User: I'm looking at a nanobody (a single-domain VHH) against PTS Man IIB from Bacillota, a component of the bacterial machinery that imports sugars and phosphorylates them.
Target sequence: MISHYRVDMRVVHGQTTTILKKKFPLNSIIVIDDEIAKDKQMIRLYANTVSGGIKVIVLNTERGFANLKKAEDSKLNYFIIMKTPLTMKKLIQMGYKFKGVVTIGQQFIRDDAPSYLKSVGNTEDEWEAIEYSHNHGTNIVFDPSCKFENISYEKAKTEHDKVMNS
Starting nanobody sequence: QVQLQESGGGLVQPGGSLRLSCAASGLTFSIYAVSWYRQAPGKERELVATTSRSGKWIQYADSVKGRFTISRDNAKNTVSLQMNSLKPEDTAVYYCNLKRYGYDGLVDYWGQGTQVTVSS

Co-folded model of the target and the binder:
């Protein structure tokens, strides 16, 4: 069972995980990210961030794609966490169909990633990945504060377009 | 093979102008955001200007706003920095940087740099 899909640059964050497990059943977390999958120190950090017997599994994009069906069919409850919307687009291009709402959490402001919502900034490639995913049937909401306010894709697109037109 | 070549640096008097250019080859230029960075002796490298891959979004450092203009030509694989009203504080090595975030990590390229010296 996959109980939650999330894109969040904090990846596995203790306060966010504590809040989310009160709303969504959780036994294990799958992180899908090519850079994190190579970083043993970061993997250990994420594993130590969660408690209560929750397992953290880090997979690169190819292994993540290969294991998503198994997670869907398991009797255990999984969170699927991606760092960047580029991973979400890549999984869709490989043929994955998301079976529920994907929540966009925090996306850091960077030199080429202007803010269009509080705590949400994306490069053009990252925004196009969100738009691609939406246009290919993925239901996307934005909740960077983790308060379940769930800003719609259409509202986020309006705010994004205002920033790009200024 | 990827190559970035900056040009247009030199010595100029205060209040003068220079136009920097960066020519890119060996890659698909239009998929990269392009930035100019600068580094003065003994200082950290700092952002001067950036333009998104489409050119729709542009950012300038506060110290150069109104004086510098970044532009890109995706058909010619070039980016330019028009620098007007130059000050001694603008003296630095200027670097062209191409940057793209992929699902498999950050890919970026740096030029070798071009010296700009503003002195009377």
């Amino acid at each position: 069972m996959i109980s939650h899909y999330r894109v969040d640059m904090r990846v596995v964050h203790g306060q966010t995980t504590t809040i989310l497990k009160k709303k969504f059943p959780l036994n294990s977390i799958i992180v899908i990210d090519d850079e994190i999958a190579k970083d043993k120190q970061m993997i250990r950090l994420y594993a130590n961030t969660v408690s209560g017997g929750i397992k953290v599994i880090v997979l690169n994009t190819e292994r993540g794609f290969a294991n998503l069906k198994k997670a869907e069919d398991s009797k255990l409850n999984y969170f699927i966490i991606m760092k960047t919307p580029l991973t979400m687009k890549k999984l869709i291009q490989m043929g994955y169909k998301f079976k529920g709402v994907v929540t966009i959490g925090q996306q850091f402001i960077r030199d080429d990633a202007p803010s269009y919502l509080k705590s949400v900034g994306n490069t053009e490639d990252e925004w196009e990945a969100i738009e691609y995913s939406h246009n290919h049937g993925t239901n996307i909401v934005f909740d960077p504060s983790c308060k379940f306010e769930n800003i719609s894709y259409e509202k986020a697109k309006t705010e994004h377009d205002k920033v790009m037109n200024s | 093979q990827v190559q970035l070549q900056e040009s247009g640096g030199g010595l100029v008097q205060p209040g003068g102008s220079l136009r920097l250019s960066c020519a890119a080859s060996g890659l698909t230029f239009s998929i990269y955001a392009v930035s100019w960075y600068r580094q003065a002796p003994g200082k950290e490298r700092e952002l001067v200007a950036t333009t998104s891959r489409s050119g729709k979004w542009i950012q300038y450092a506060d110290s150069v706003k109104g004086r510098f203009t970044i532009s890109r030509d995706n058909a010619k694989n070039t980016v330019s920095l028009q620098m007007n009203s130059l000050k001694p504080e603008d003296t630095a090595v200027y670097y062209c940087n191409l940057k793209r975030y992929g699902y498999d990590g950050l890919v970026d390229y740096w030029g070798q740099g071009t010296q700009v010296t503003v002195s009377s």
Where does the nanobody sit, and what holds it there?

Expert: Residues are numbered sequentially along each chain. No measured affinity lies behind anything I say here: the structures and the outcomes alike are computed predictions.

The modelled site on the target combines helix residues with nearby loops, and much of it is acidic: D34, E35, D111, D112, E124, D125, E126 and E128. Among these lie the positive K38, K90 and R110 and the greasier L86, P114 and M164. On the nanobody, CDR2 supplies S52, R53 and S54, which all hydrogen-bond to the target's E124. R53 also forms salt bridges with D125 and E128, and W57 covers D111, D112, P114 and M164. From CDR3, R100 pairs with D125, Y101 rests on R110 and T123, Y103 reaches D34, T61, L86 and K90, and D104 lies against D34. Framework residues Y37 and L47 both meet D111. This starting design is the first baseline.

User: Take Y103 in CDR3, whose ring lies among the target's D34, T61, L86 and K90. Could you let me know whether Y103→E is likely to hurt the interaction?

Expert: Yes, it likely hurts it; the design is predicted to bind worse than the baseline. The model gives no dependable placement for E103, so its new contacts can't be listed. A plausible reason is that glutamate gives up the aromatic ring and brings a negative charge near D34, even with K90 close by. The baseline stays as it was.

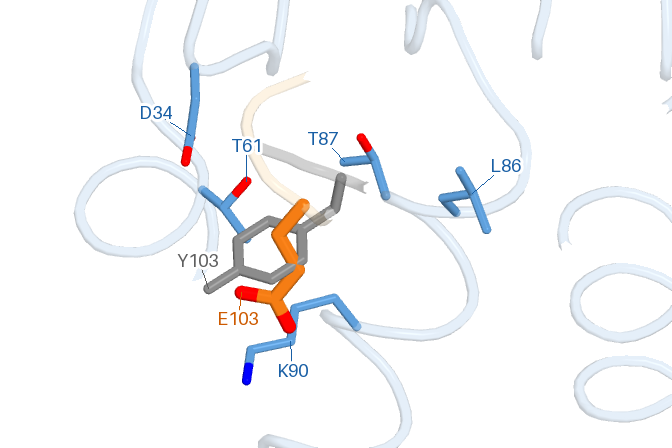
Y103→E, with the old side chain in gray, the new one in orange and target residues D34, T61, L86, T87 and K90 in blue. Dashes in these pictures mark polar contacts in a single prediction; only those that persist from model to model count as bonds in the text.

User: Now S54 in CDR2, which hydrogen-bonds to the target's E124 through both its backbone and its side chain. Is the S54→Y variant worse at binding the target than the baseline?

Expert: Yes, it is predicted to be worse. Y54 can't be positioned with confidence, so the fate of those two hydrogen bonds is unknown. Tyrosine is far bulkier than serine, and it may not fit where a small side chain sits close to E124. The starting design remains the baseline.

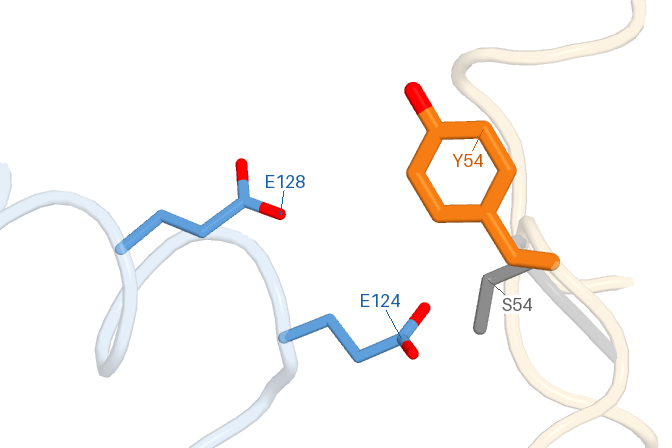
S54→Y, drawn with target residues E124 and E128.

User: Consider Y101 in CDR3, which rests on the target's R110 and T123. Statement: Y101→L would impair recognition of the target. True?

Expert: True, recognition would be impaired, according to the prediction. The modelled pose of L101 is too uncertain to read contacts from. Leucine is purely greasy, so it probably has little to offer neighbors that are charged or polar. The baseline doesn't change.

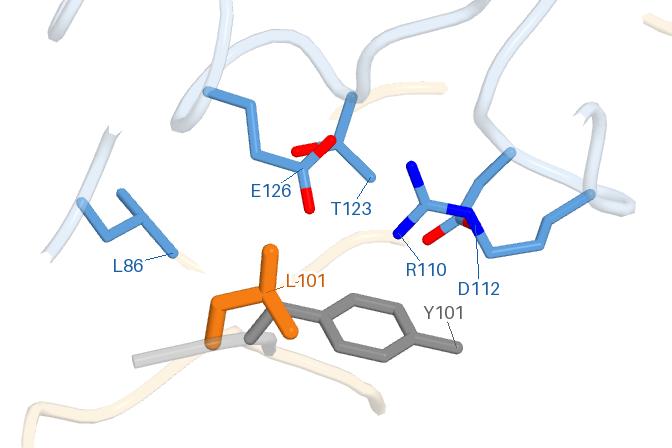
Y101→L, drawn with target residues L86, R110, D112, T123 and E126.

User: W57 in CDR2 spreads over the target's D111, D112, P114 and M164. Had the designers chosen W57→V, would the binder have held onto the target more firmly?

Expert: No, less firmly, by the prediction. No reliable set of contacts comes with V57. Valine is much smaller than tryptophan and has no ring, so it likely covers less of that surface. W57 stays in the baseline.

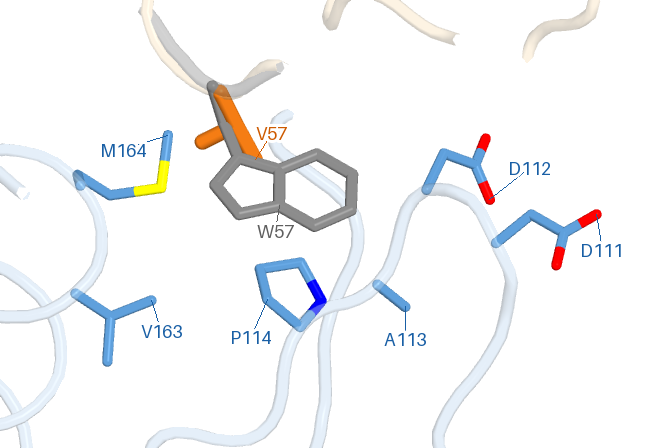
W57→V, drawn with target residues D111, D112, A113, P114, V163 and M164.

User: Back to Y103, against D34, T61, L86 and K90. Y103→F keeps the ring and removes only the hydroxyl. Is that change likely to hurt the interaction?

Expert: Yes, it probably does; this design too is predicted to be worse than the baseline. The model is unsure where F103 goes. With the ring retained, the lost hydroxyl is the natural suspect, which suggests that this spot wants some polarity as well as aromatic surface. Still, Y103 has no listed hydrogen bond to the target, so the contacts don't prove it. Tyrosine stays.

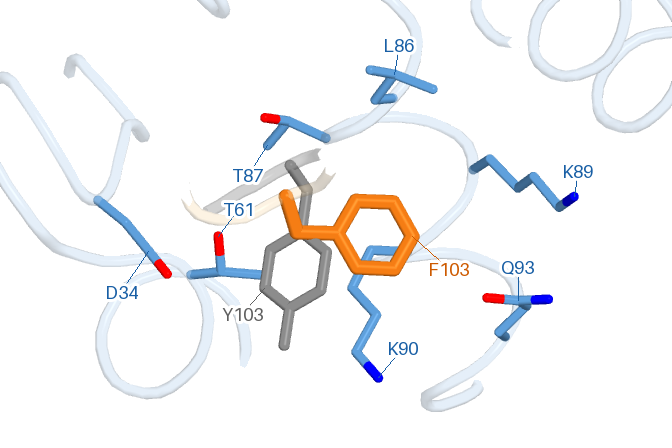
Y103→F, drawn with target residues D34, T61, L86, T87, K89, K90 and Q93.

User: Two positions along, G105 only grazes the target's E35. Is the G105→S variant worse at binding than the baseline?

Expert: Yes, it is predicted to be worse. S105 has no trustworthy placement, and a contact as slight as the one with E35 doesn't explain the result. One possibility is that CDR3 needs glycine's flexibility here, since any side chain restricts the backbone. The baseline keeps G105.

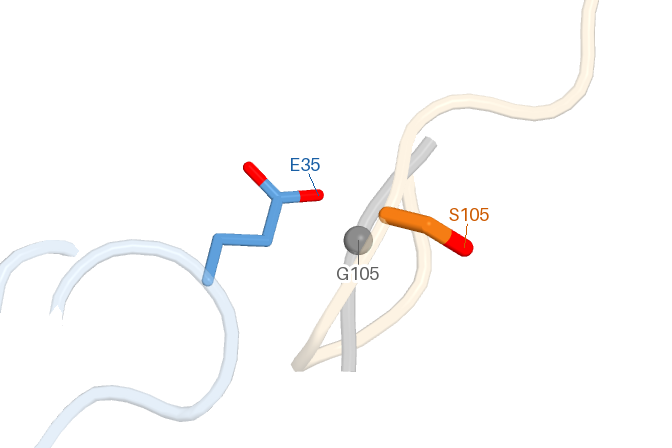
G105→S, drawn with target residue E35.

User: Y103 again, with the same neighbors: D34, T61, L86 and K90. Statement: Y103→D would impair recognition of the target. True?

Expert: True, recognition is expected to be impaired. D103 can't be placed with confidence either. Aspartate is short, has no ring and is negatively charged close to D34, so it likely loses the tyrosine's broad contact and adds some repulsion. The baseline is still the starting design.

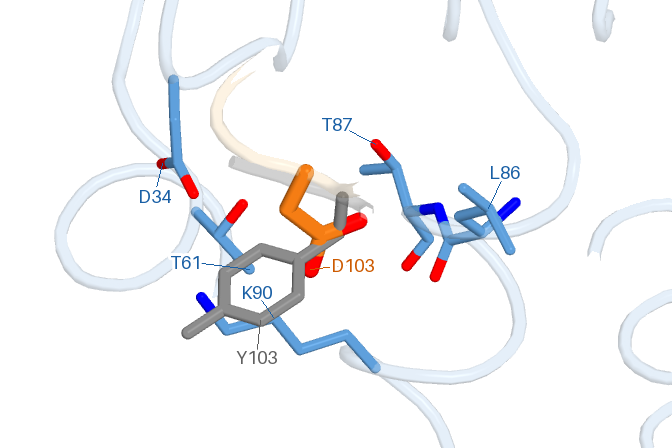
Y103→D, drawn with target residues D34, T61, L86, T87 and K90.

User: And W57, over D111, D112, P114 and M164, with a milder swap. Had the designers chosen W57→F, would the binder have held on more firmly?

Expert: No, less firmly, as far as the prediction goes. F57's contacts can't be read reliably. Phenylalanine is aromatic but smaller than tryptophan and lacks its ring nitrogen, so being aromatic is apparently not enough here; size may matter too. W57 stays.

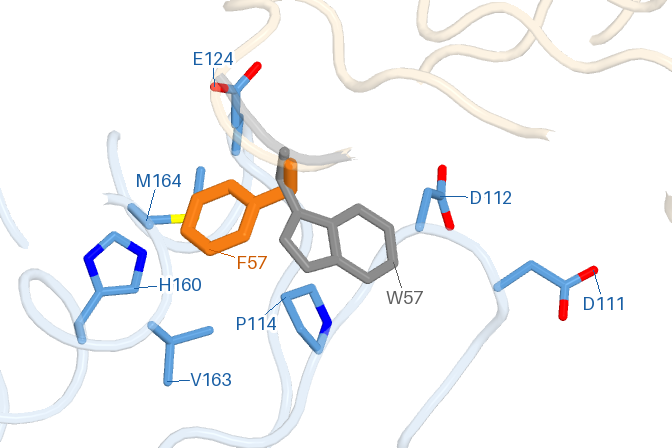
W57→F, drawn with target residues D111, D112, P114, E124, H160, V163 and M164.

User: R53 in CDR2 makes a backbone hydrogen bond to the target's E124, lies against E124 and D125, and forms salt bridges with D125 and E128. Is R53→K likely to hurt the interaction?

Expert: No, it should actually help, and by a large margin in the prediction. K53 keeps every one of those contacts: the backbone hydrogen bond, the packing and both salt bridges. Lysine preserves the positive charge this acidic patch suits, but the contacts don't show why it should be so much better than arginine. R53→K is carried forward, and the design with K53 becomes the baseline.

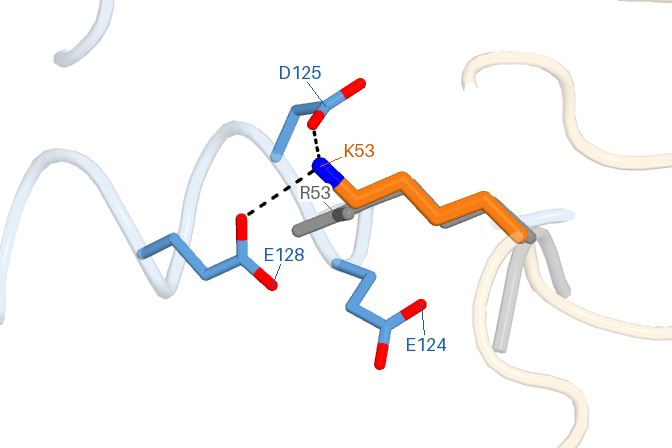
R53→K, drawn with target residues E124, D125 and E128.

User: V107, late in CDR3, has no steady contact with the target. Is the V107→D variant worse at binding than the new baseline?

Expert: No, it is predicted to be better. D107 has no steady contact with the target either, so the interface doesn't explain the gain. Any effect would have to be indirect, and nothing here shows what it is. V107→D is kept, and the baseline now carries K53 and D107.

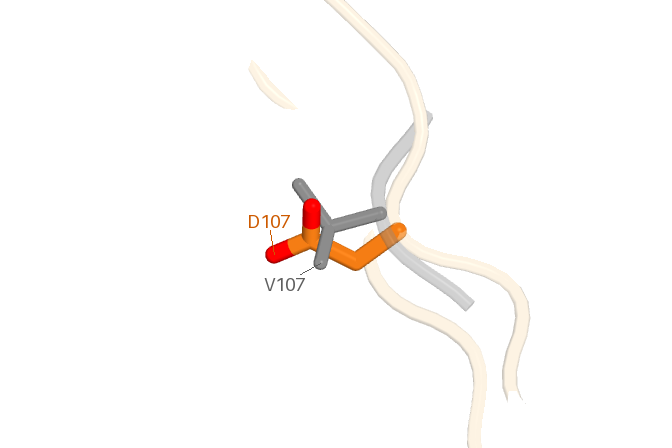
V107→D, with no target residue close enough to be drawn.

User: Return to Y101, resting on the target's R110 and T123. Statement: Y101→R would impair recognition of the target. True?

Expert: Not true; recognition is predicted to improve. R101 forms a salt bridge with the target's D112 and still packs against T123, though it also places like charge near R110. Nearby, the nanobody's K99 gains contact with D112 while its T50 loses it. The likely benefit is the attraction between arginine and D112, which seems to outweigh the repulsion from R110. The baseline now holds K53, D107 and R101.

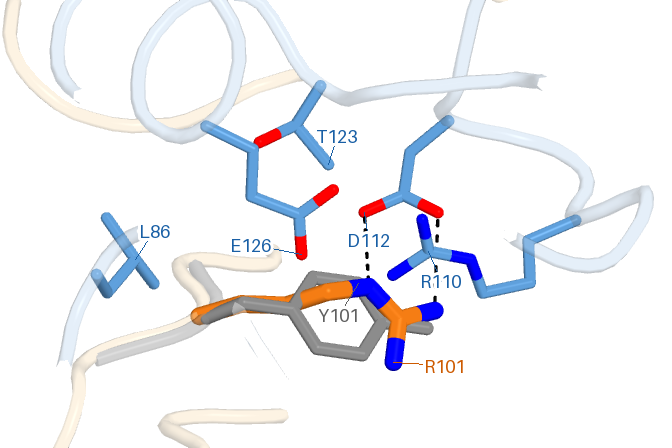
Y101→R, drawn with target residues L86, R110, D112, T123 and E126.

User: In this baseline K53 has its backbone hydrogen bond to E124, packing on E124 and D125, and salt bridges with D125 and E128. Had the designers chosen K53→R, restoring the original residue, would the binder have held on more firmly?

Expert: No, less firmly, the prediction says. R53 keeps the backbone hydrogen bond and both salt bridges and adds one with E124, but it no longer packs on D125. An extra salt bridge evidently doesn't guarantee a better design, and the lost packing is at most a partial explanation. The result does agree with the earlier preference for lysine. K53 stays.

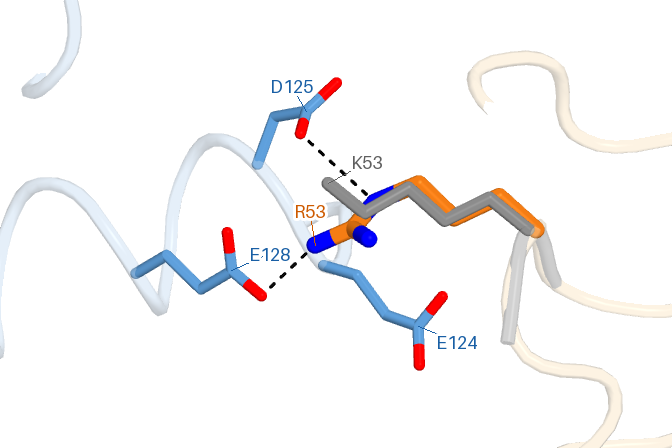
K53→R, drawn with target residues E124, D125 and E128.

User: S52 in CDR2 hydrogen-bonds to the target's E124 and packs against it. Is S52→R likely to hurt the interaction?

Expert: Yes, and severely: this design is predicted to be far worse than the baseline. R52's side chain hydrogen-bonds to the backbone of the target's N122 and packs on E124 and M164, but the bond to E124 is gone. Its neighbors suffer as well, with K53 losing its packing on D125 and W57 its packing on D112. Arginine's bulk probably disturbs a closely fitted part of CDR2. The baseline is unchanged.

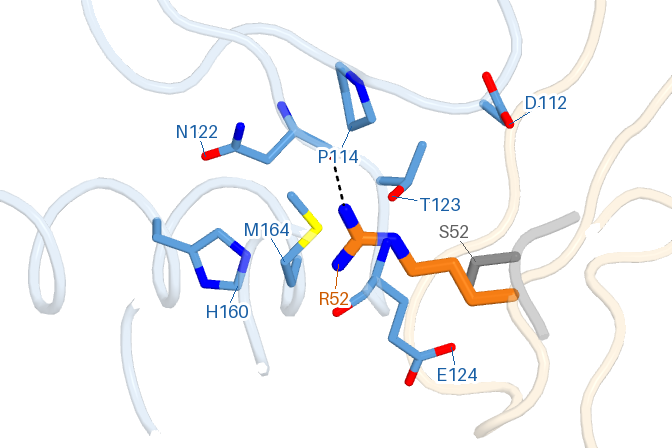
S52→R, drawn with target residues D112, P114, N122, T123, E124, H160 and M164.

User: K56, also in CDR2, makes only a marginal contact with the target's M164. Is the K56→V variant worse at binding than the baseline?

Expert: No, it is predicted to be about equivalent. V56 packs properly on M164, greasy against greasy, but K53 loses its backbone hydrogen bond to E124. The gain and the loss may roughly cancel. With no predicted advantage, the change isn't carried forward.

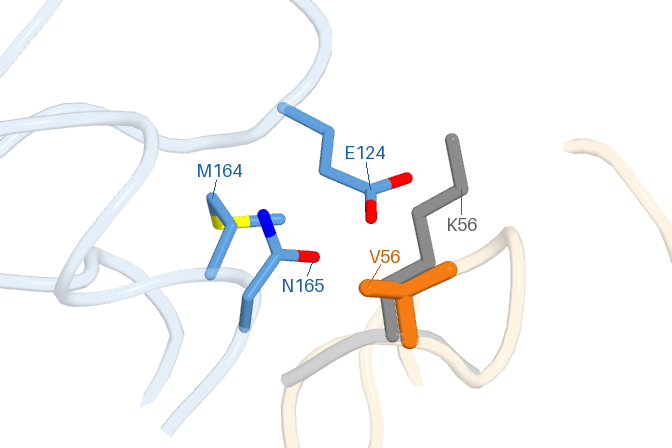
K56→V, drawn with target residues E124, M164 and N165.

User: S52 once more, with its hydrogen bond to E124 and its packing there. Statement: S52→N would impair recognition of the target. True?

Expert: True, recognition is predicted to be impaired. N52 still packs on E124 but no longer hydrogen-bonds to it. S54 loses both of its hydrogen bonds to E124, and K53 its packing on D125. Asparagine is polar too, so polarity alone doesn't suffice; its larger size may be what unsettles the neighbors. S52 stays in the baseline.

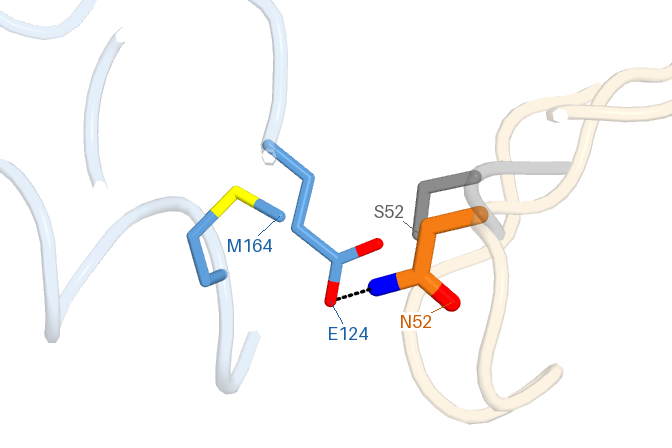
S52→N, drawn with target residues E124 and M164.

User: So which design comes out best overall?

Expert: The baseline with R53→K, V107→D and Y101→R, which is predicted to bind far better than the starting design.
Best design sequence: QVQLQESGGGLVQPGGSLRLSCAASGLTFSIYAVSWYRQAPGKERELVATTSKSGKWIQYADSVKGRFTISRDNAKNTVSLQMNSLKPEDTAVYYCNLKRRGYDGLDDYWGQGTQVTVSS

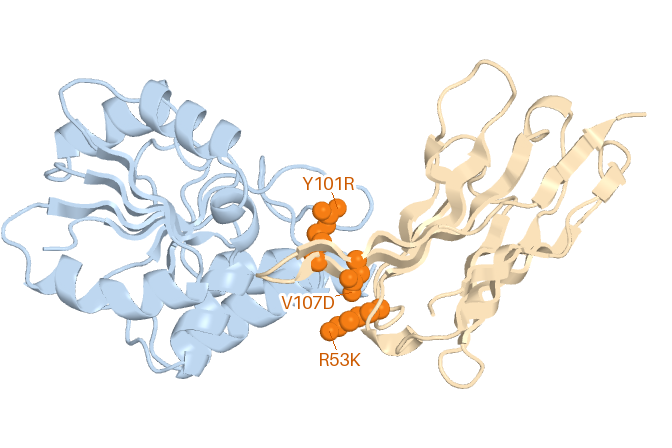
The whole complex, with the target in pale blue, the nanobody in pale orange and the changed side chains K53, R101 and D107 as orange spheres.

User: What does this target want from a binder, then?

Expert: The predictions favor a CDR2 that fits closely around the acidic E124, D125 and E128. Position 53 wants a positive charge, and lysine is preferred to arginine in both comparisons, for reasons the contacts leave open. Positions 52 and 54 favor serine, small and able to hydrogen-bond to E124; the larger residues tried there all do worse. Position 57 favors the full size of tryptophan over D112, P114 and M164, since both phenylalanine and valine fall short. Position 56 appears tolerant.

In CDR3, position 103 favors tyrosine, with both ring and hydroxyl, among D34, T61, L86 and K90. Losing the hydroxyl is predicted to hurt, and so is replacing the residue with an acid. Position 101 favors arginine, which can pair with D112 despite nearby R110, while greasy leucine does worse than the original tyrosine. Glycine is preferred to serine at 105, and aspartate to valine at 107, though direct contacts explain neither. Y37, L47, K99 and D104 also touch the target in the final model, but no changes there were tested, so their importance is unknown.

What to avoid, on these predictions, is bulk at 52 or 54, a smaller side chain at 57, and acids at 103. Nor is one added contact a safe guide: R53 and R52 each gain one, yet both designs are predicted to be worse.